# Reshaping a minibinder against a DUF6950 domain-containing protein

A glycine lies exposed in a helix of the target, a DUF6950 domain-containing protein. With no side chain, it lets a partner come right up to the backbone. A 94-residue minibinder lays its strands across this helix and extends toward a proline-rich target loop.

Target sequence: MTPLYAEVNRWLATDHRWGVADCITLPADWVLRMTGADPAEDIRLTYGSAGEAQLAWRFFTDPLGCVAPRMDRCGLRVTTGPVAGDVGLLLISDGGPPMPHGALCLGGKWAVKTQASGVLAVDRPKIIAAWEVGYCAD

Starting binder: MKLTTPDKTMFLEKESENIVVIFIRFEEDSLVLFASVKDDKIIELQIAYSENDEPFKEVTIKSPEKIKKILDNIEELVLSSKSGKELLEKIINI

All structures and binding outcomes here are computed predictions, and none has been checked by experiment. Each substitution is made in the binder and judged against the parent sequence, the best design up to that point.

## Design 1: S16N

Predicted binding strength for S16N is higher than for the starting sequence. Binder Ser16, on strand 2, has no stable partner, whereas Asn16 hydrogen-bonds to target Glu52, probably because the amide reaches farther. Elsewhere, binder Pro55 gains target Leu91, and some packing on target Pro97 and Pro98 disappears. S16N is carried forward.

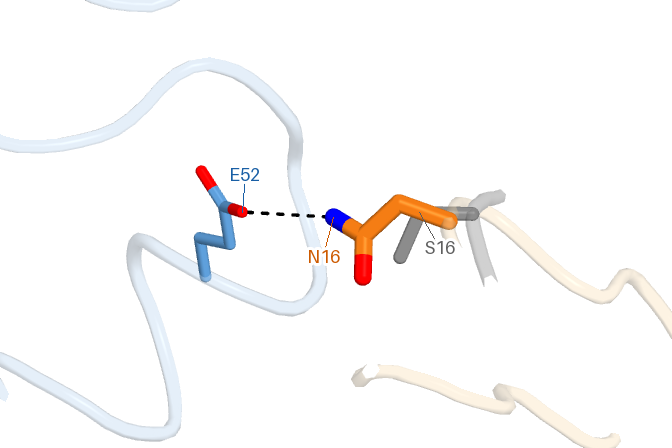
S16N beside target Glu52, with the old side chain gray, the new one orange and the target blue. Dashes in these pictures mark polar contacts in a single prediction; the text follows the consensus of the predictions, so the two can differ.

## Design 2: I19V

With I19V, the modelled complex seems more tightly bound. Binder Ile19, on strand 3, rests on target Gly51, Glu52 and Leu55, and valine keeps the Gly51 and Leu55 contacts. One less carbon may let the strand sit more comfortably against the helix. Val19 joins the parent sequence.

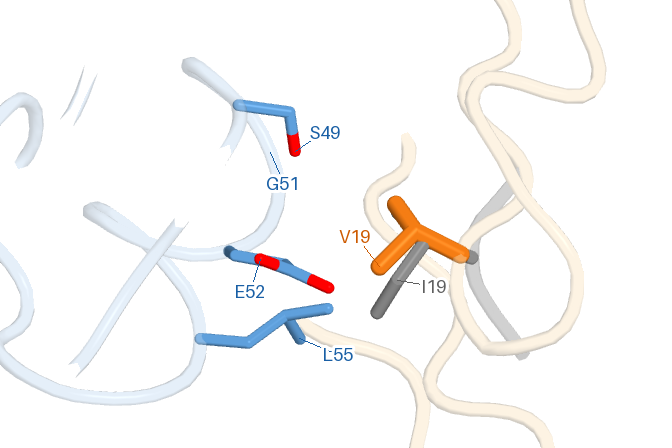
I19V with target Ser49, Gly51, Glu52 and Leu55.

## Design 3: V19F

The V19F variant is expected to bind far less tightly than the parent sequence. The ring keeps valine's partners and adds target Glu52, while binder Phe34 loses target Leu55 and binder Val32 gains target Met99. These shifts suggest that the bulk disturbs neighboring packing. Val19 stays.

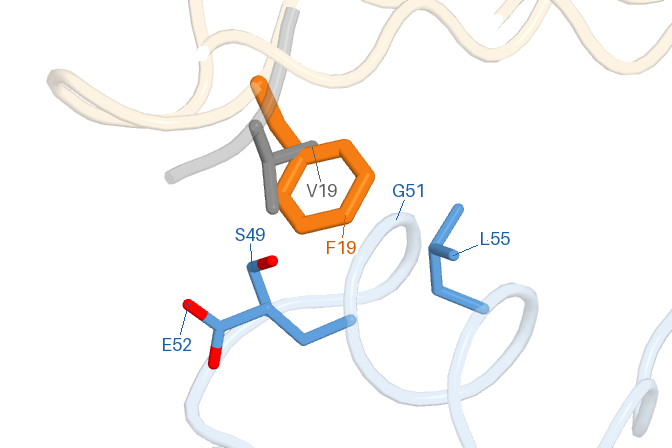
V19F against target Gly51, Glu52 and Leu55.

## Design 4: F34H

Predicted affinity for F34H is severely compromised. On binder strand 4, both rings touch target Gly51, Gln54 and Leu55, so the contacts do not explain the drop. The smaller, more polar histidine may be a poorer cover for this patch. Phe34 is retained.

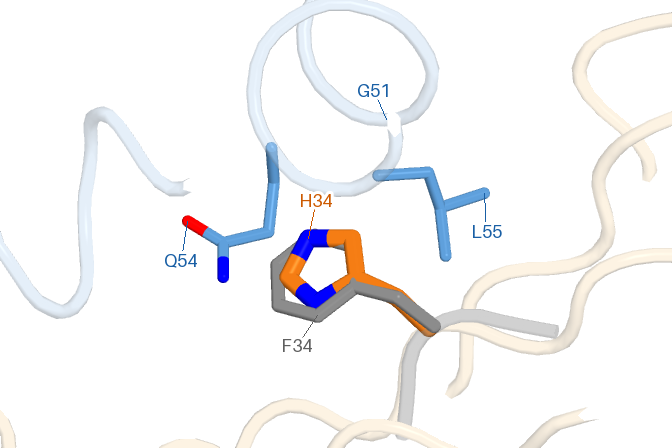
F34H facing target Gly51, Gln54 and Leu55.

## Design 5: E15D

In the E15D variant, the binder's computed hold on the target is weaker. On strand 2, aspartate reproduces glutamate's hydrogen bonds to target Ser49 and the Gly51 backbone. With the partners unchanged, one possible explanation is that the shorter side chain reaches them with poorer geometry. Glu15 stays.

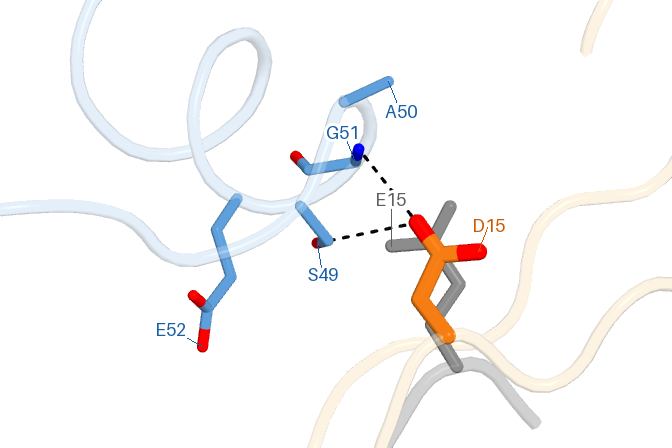
E15D near target Ser49, Ala50, Gly51 and Glu52.

## Design 6: V19L

Relative to the parent sequence, V19L sharply lowers predicted affinity. Leucine touches target Glu52 as well as Gly51 and Leu55, as isoleucine and phenylalanine do. All three are larger than valine and fare worse, which suggests limited room. Val19 is kept.

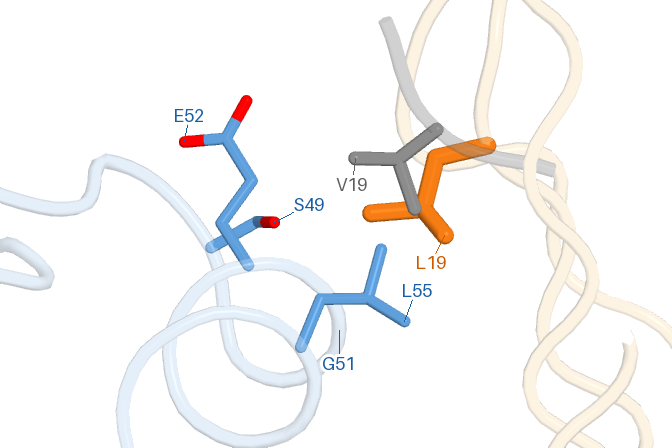
V19L alongside target Gly51, Glu52 and Leu55.

## Design 7: F34M

Computed binding strength for F34M is far lower than for the parent sequence. The variant cannot be placed reliably on the target, so its contacts are unknown. A flexible methionine may be unable to replace the flat ring over target Gly51, Gln54 and Leu55. Phe34 remains.

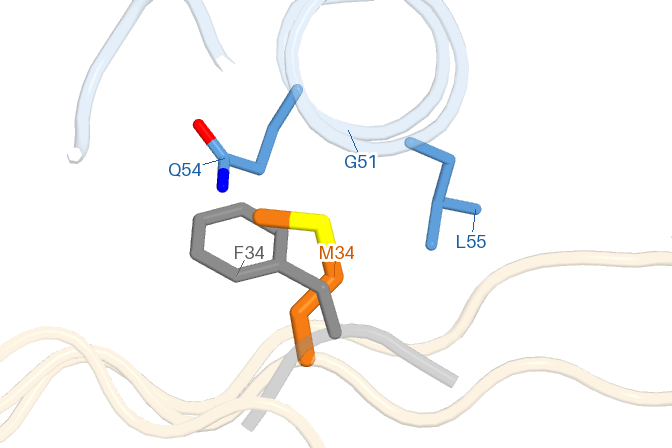
F34M with target Gly51, Gln54 and Leu55.

## Design 8: E58Q

With E58Q, the predicted complex seems more loosely bound. Binder Glu58, on strand 6, forms a salt bridge with target Arg58 and a hydrogen bond with target Thr61. Glutamine hydrogen-bonds to both, and to target Gln54, but neutral bonds apparently do not make up for the charge pair. The substitution is dropped.

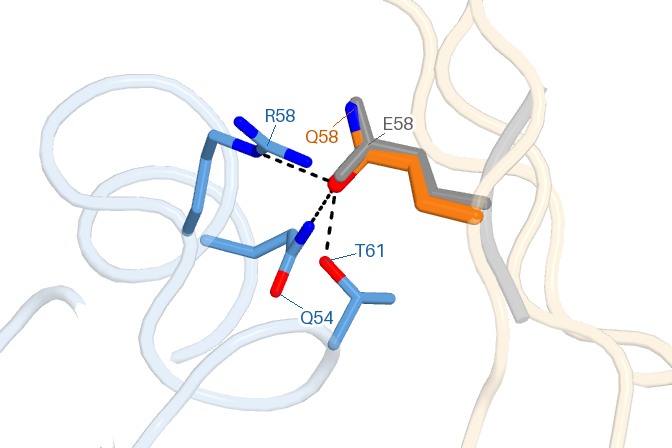
E58Q among target Gln54, Arg58 and Thr61.

## Design 9: A48E

The A48E variant is predicted to bind much less tightly than the parent sequence. Binder Ala48, on strand 5, only grazes target Thr61, and the glutamate variant finds no dependable binding arrangement. Burying a charge here is a plausible cost. Ala48 stays.

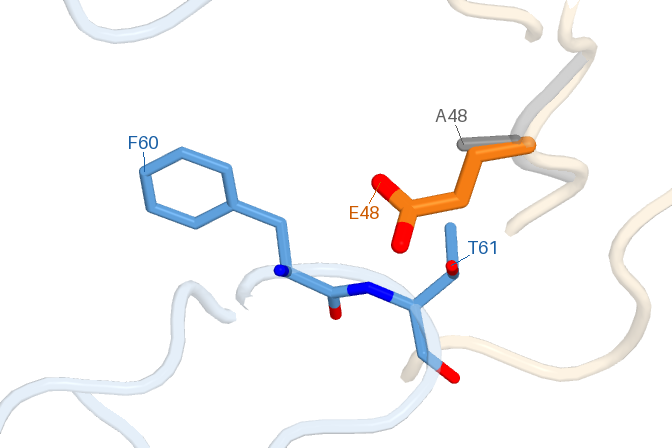
A48E laid onto the parent's pose, near target Phe60 and Thr61.

## Design 10: F56L

Modelled affinity for F56L is reduced. In a binder loop, Phe56 lies against target Phe60, Thr61, Pro97 and Met99. Leucine keeps all but Pro97, so it may span this surface less fully. The parent sequence is unchanged.

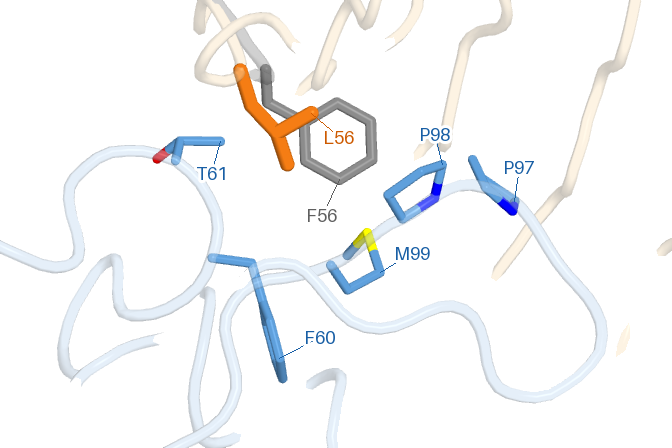
F56L with target Phe60, Thr61, Pro97 and Met99.

## Design 11: V32I

In the V32I variant, the binder's predicted hold is stronger. Neither side chain at this strand 4 position contacts the target consistently, so the effect is presumably indirect. Binder Ser50 and Asp53 now meet target Pro97, while binder Phe56 leaves target Thr61. Ile32 is carried forward.

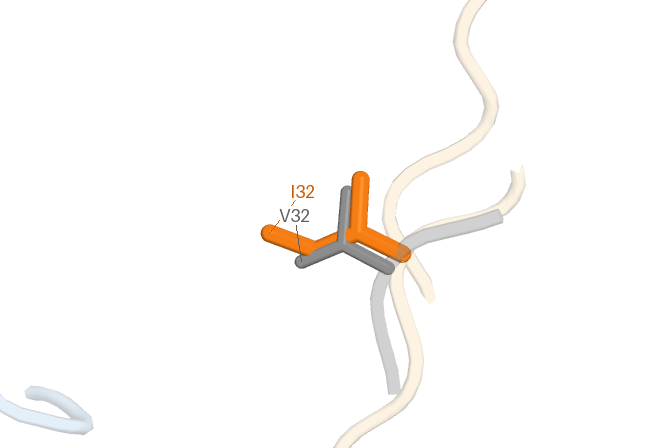
V32I, with no target residue close enough to be drawn.

## Design 12: A48L and F56P

Against the parent sequence, A48L with F56P raises computed affinity. Binder Leu48 presses on target Gln54 and Thr61, plausibly filling space that alanine leaves open. Binder Pro56 keeps target Met99 and trades Pro97 for Phe60 and Thr61.

Elsewhere, binder Asn18 gains a hydrogen bond to target Glu52, and binder Phe34 reaches target Ala50. Binder Gln46 loses its bond to the target Leu55 backbone, and binder Asp53 leaves target Pro97. Both substitutions are kept, though neither can be credited alone.

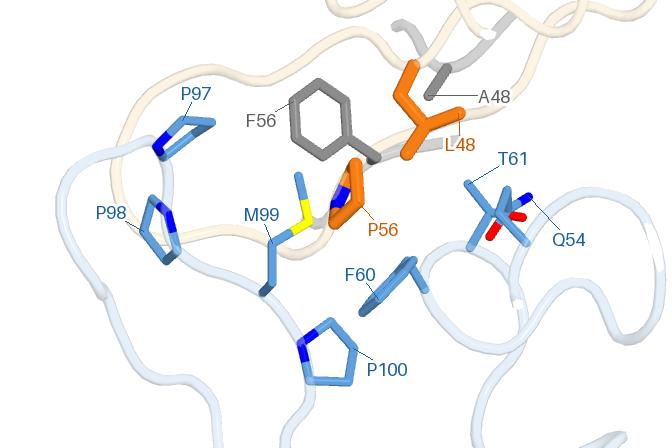
A48L and F56P with target Gln54, Phe60, Thr61, Pro97 and Met99.

## Design 13: E15I

Predicted binding strength for E15I falls far below that of the parent sequence. No trustworthy pose emerges. Isoleucine's side chain cannot make glutamate's hydrogen bonds to target Ser49 and the Gly51 backbone, which likely removes an anchor. Glu15 is retained.

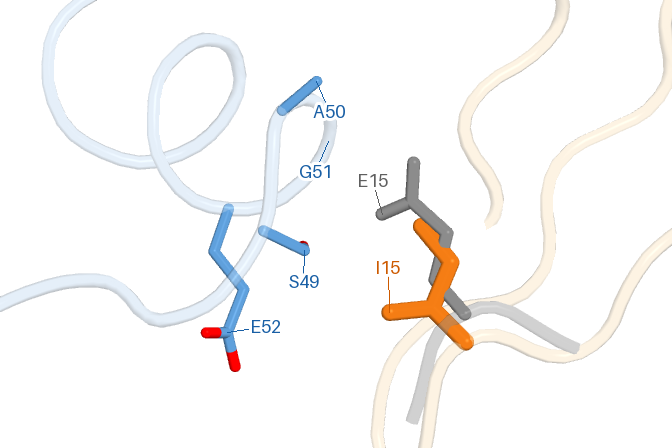
E15I laid onto the parent's pose, beside target Ser49 and Gly51.

## Design 14: I32F

With I32F, the modelled complex seems about as tightly bound. Phenylalanine settles against target Pro97 and Met99, which isoleucine only brushes in this parent. Binder Phe23 and Arg25 also gain contacts with that target loop, while binder Phe34 loses target Ala50. The added contact brings no evident benefit, and Ile32 stays.

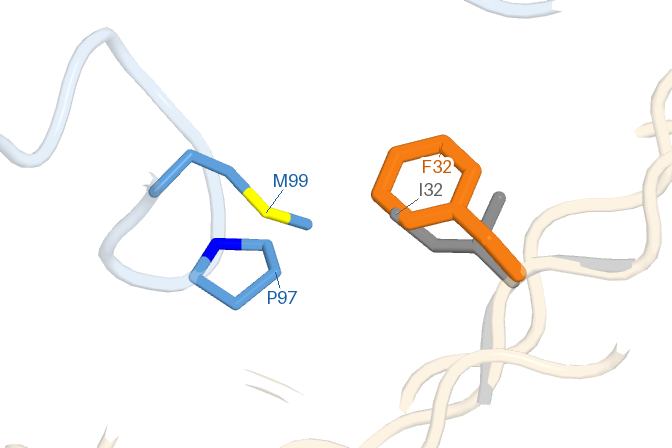
I32F next to target Pro97 and Met99.

## Design 15: E54Q and P56A

The variant with E54Q and P56A is expected to bind far less tightly than the parent sequence. Binder loop residue 54 skims target Leu91 and Pro98 in either form. Binder Ala56 keeps target Met99 but loses Phe60 and Thr61. Lost packing, a looser loop or the missing charge could each contribute. Neither substitution is kept.

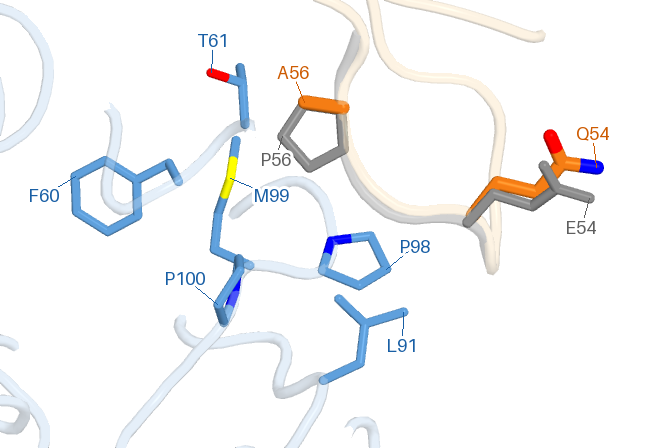
E54Q and P56A with target Phe60, Thr61, Leu91, Pro98 and Met99.

## Design 16: P56Y

Computed affinity for P56Y is compromised. Tyrosine lies on target Pro97 and Met99, giving up Phe60 and Thr61. Binder Asn16, Asp53 and Pro55 pick up contacts, while binder Phe34 loses target Ala50. Proline may hold the loop in a shape that suits this parent better, and it stays.

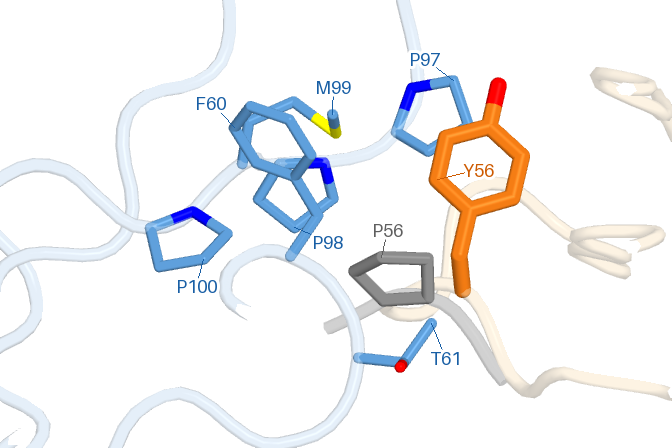
P56Y among target Phe60, Thr61, Pro97 and Met99.

## Design 17: E15Y and E58N

With E15Y and E58N together, the binder's predicted hold is much weaker. Its placement is too uncertain to assign contacts. The pair removes both the carboxylate at target Ser49 and Gly51 and the one paired with target Arg58. Earlier designs suggest that either loss could hurt, but their shares cannot be separated. Both glutamates remain.

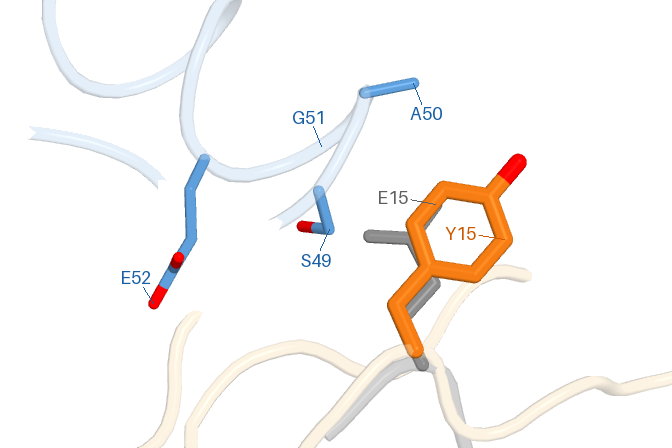
E15Y laid onto the parent's pose, near target Ser49 and Gly51.

## Design 18: N16S and P56L

Compared with the parent sequence, N16S with P56L lowers predicted affinity. Binder Ser16 still bonds to target Glu52, and binder Leu56 keeps proline's partners, so local contacts offer no explanation. Elsewhere, binder Asn18 loses target Glu52 and binder Pro55 loses target Leu91, while binder Ile32 gains target Met99. Both substitutions are dropped.

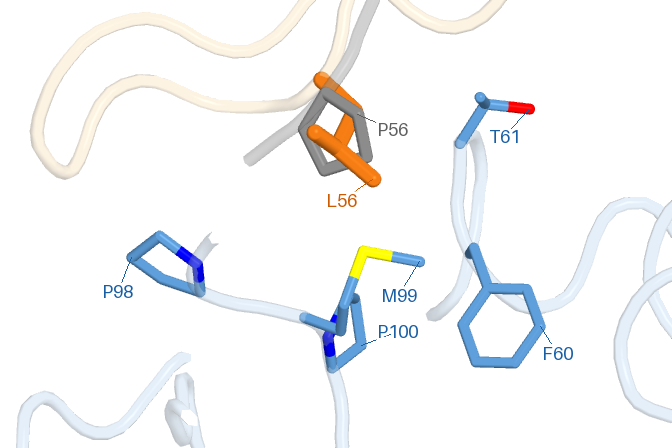
P56L against target Phe60, Thr61 and Met99.

## Design 19: S36A and P55I

Modelled binding strength for S36A with P55I is higher than for the parent sequence. On binder strand 4, Ala36 touches target Leu55 as serine does, but without a polar hydroxyl. In the binder loop, Ile55 exchanges target Leu91 for Thr61, Pro63 and Ile128, while binder Pro56 withdraws from target Phe60 and Thr61. Either substitution could improve the nonpolar fit, and both are kept.

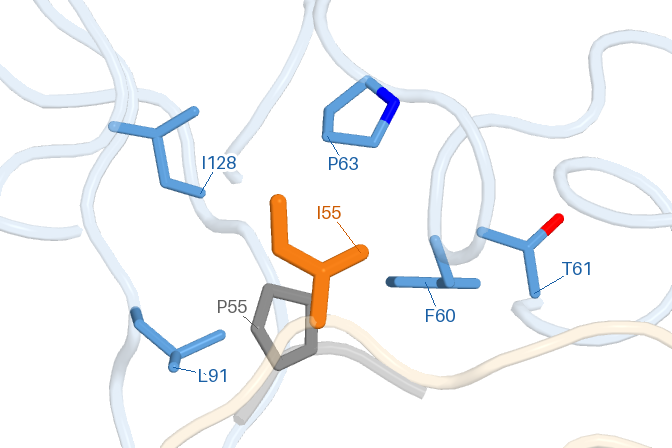
P55I with target Thr61, Pro63, Leu91 and Ile128.

## The resulting binder

Design 19 is the best overall and is predicted to bind far more tightly than the start, through a confidently modelled interface. It carries S16N, I19V, V32I, S36A, A48L, P55I and F56P.

Final sequence: MKLTTPDKTMFLEKENENVVVIFIRFEEDSLILFAAVKDDKIIELQILYSENDEIPKEVTIKSPEKIKKILDNIEELVLSSKSGKELLEKIINI

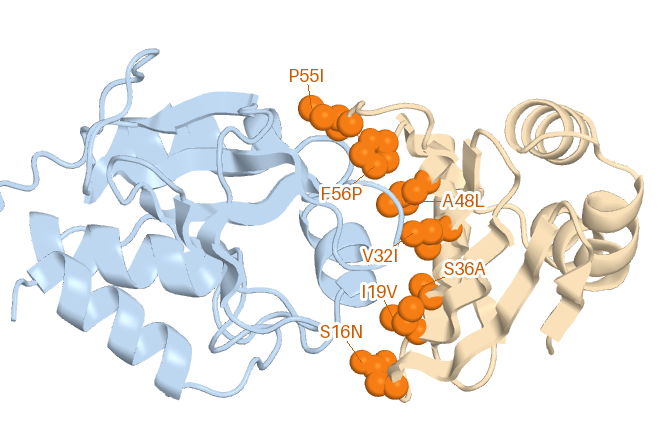
The final complex, with the target pale blue, the binder pale orange and the side chains that differ from the start as orange spheres.

## What this target wants from a binder

Around target Gly51, the predictions favor a close nonpolar fit: a compact valine at binder position 19 and a phenylalanine at 34. They also favor two binder glutamates, Glu15 for target Ser49 and the Gly51 backbone, and Glu58 for target Arg58 and Thr61. Binder Asn16 adds a hydrogen bond to target Glu52.

Near target Thr61 and Met99, the favored binder set is Leu48, Ile55 and Pro56, with binder Ala36 over target Leu55. These nonpolar residues arrive in pairs, so their individual contributions are uncertain. At binder position 32, isoleucine is preferred to valine, and phenylalanine adds nothing further.

The predictions argue against enlarging binder Val19, replacing Phe34 with histidine or methionine, shortening or removing the acid at 15, neutralizing 58, or placing glutamate at 48. Once binder Pro56 is present, every tested design that replaces it fares worse. Extra contacts alone are a poor guide here, and size, shape and charge appear to matter more.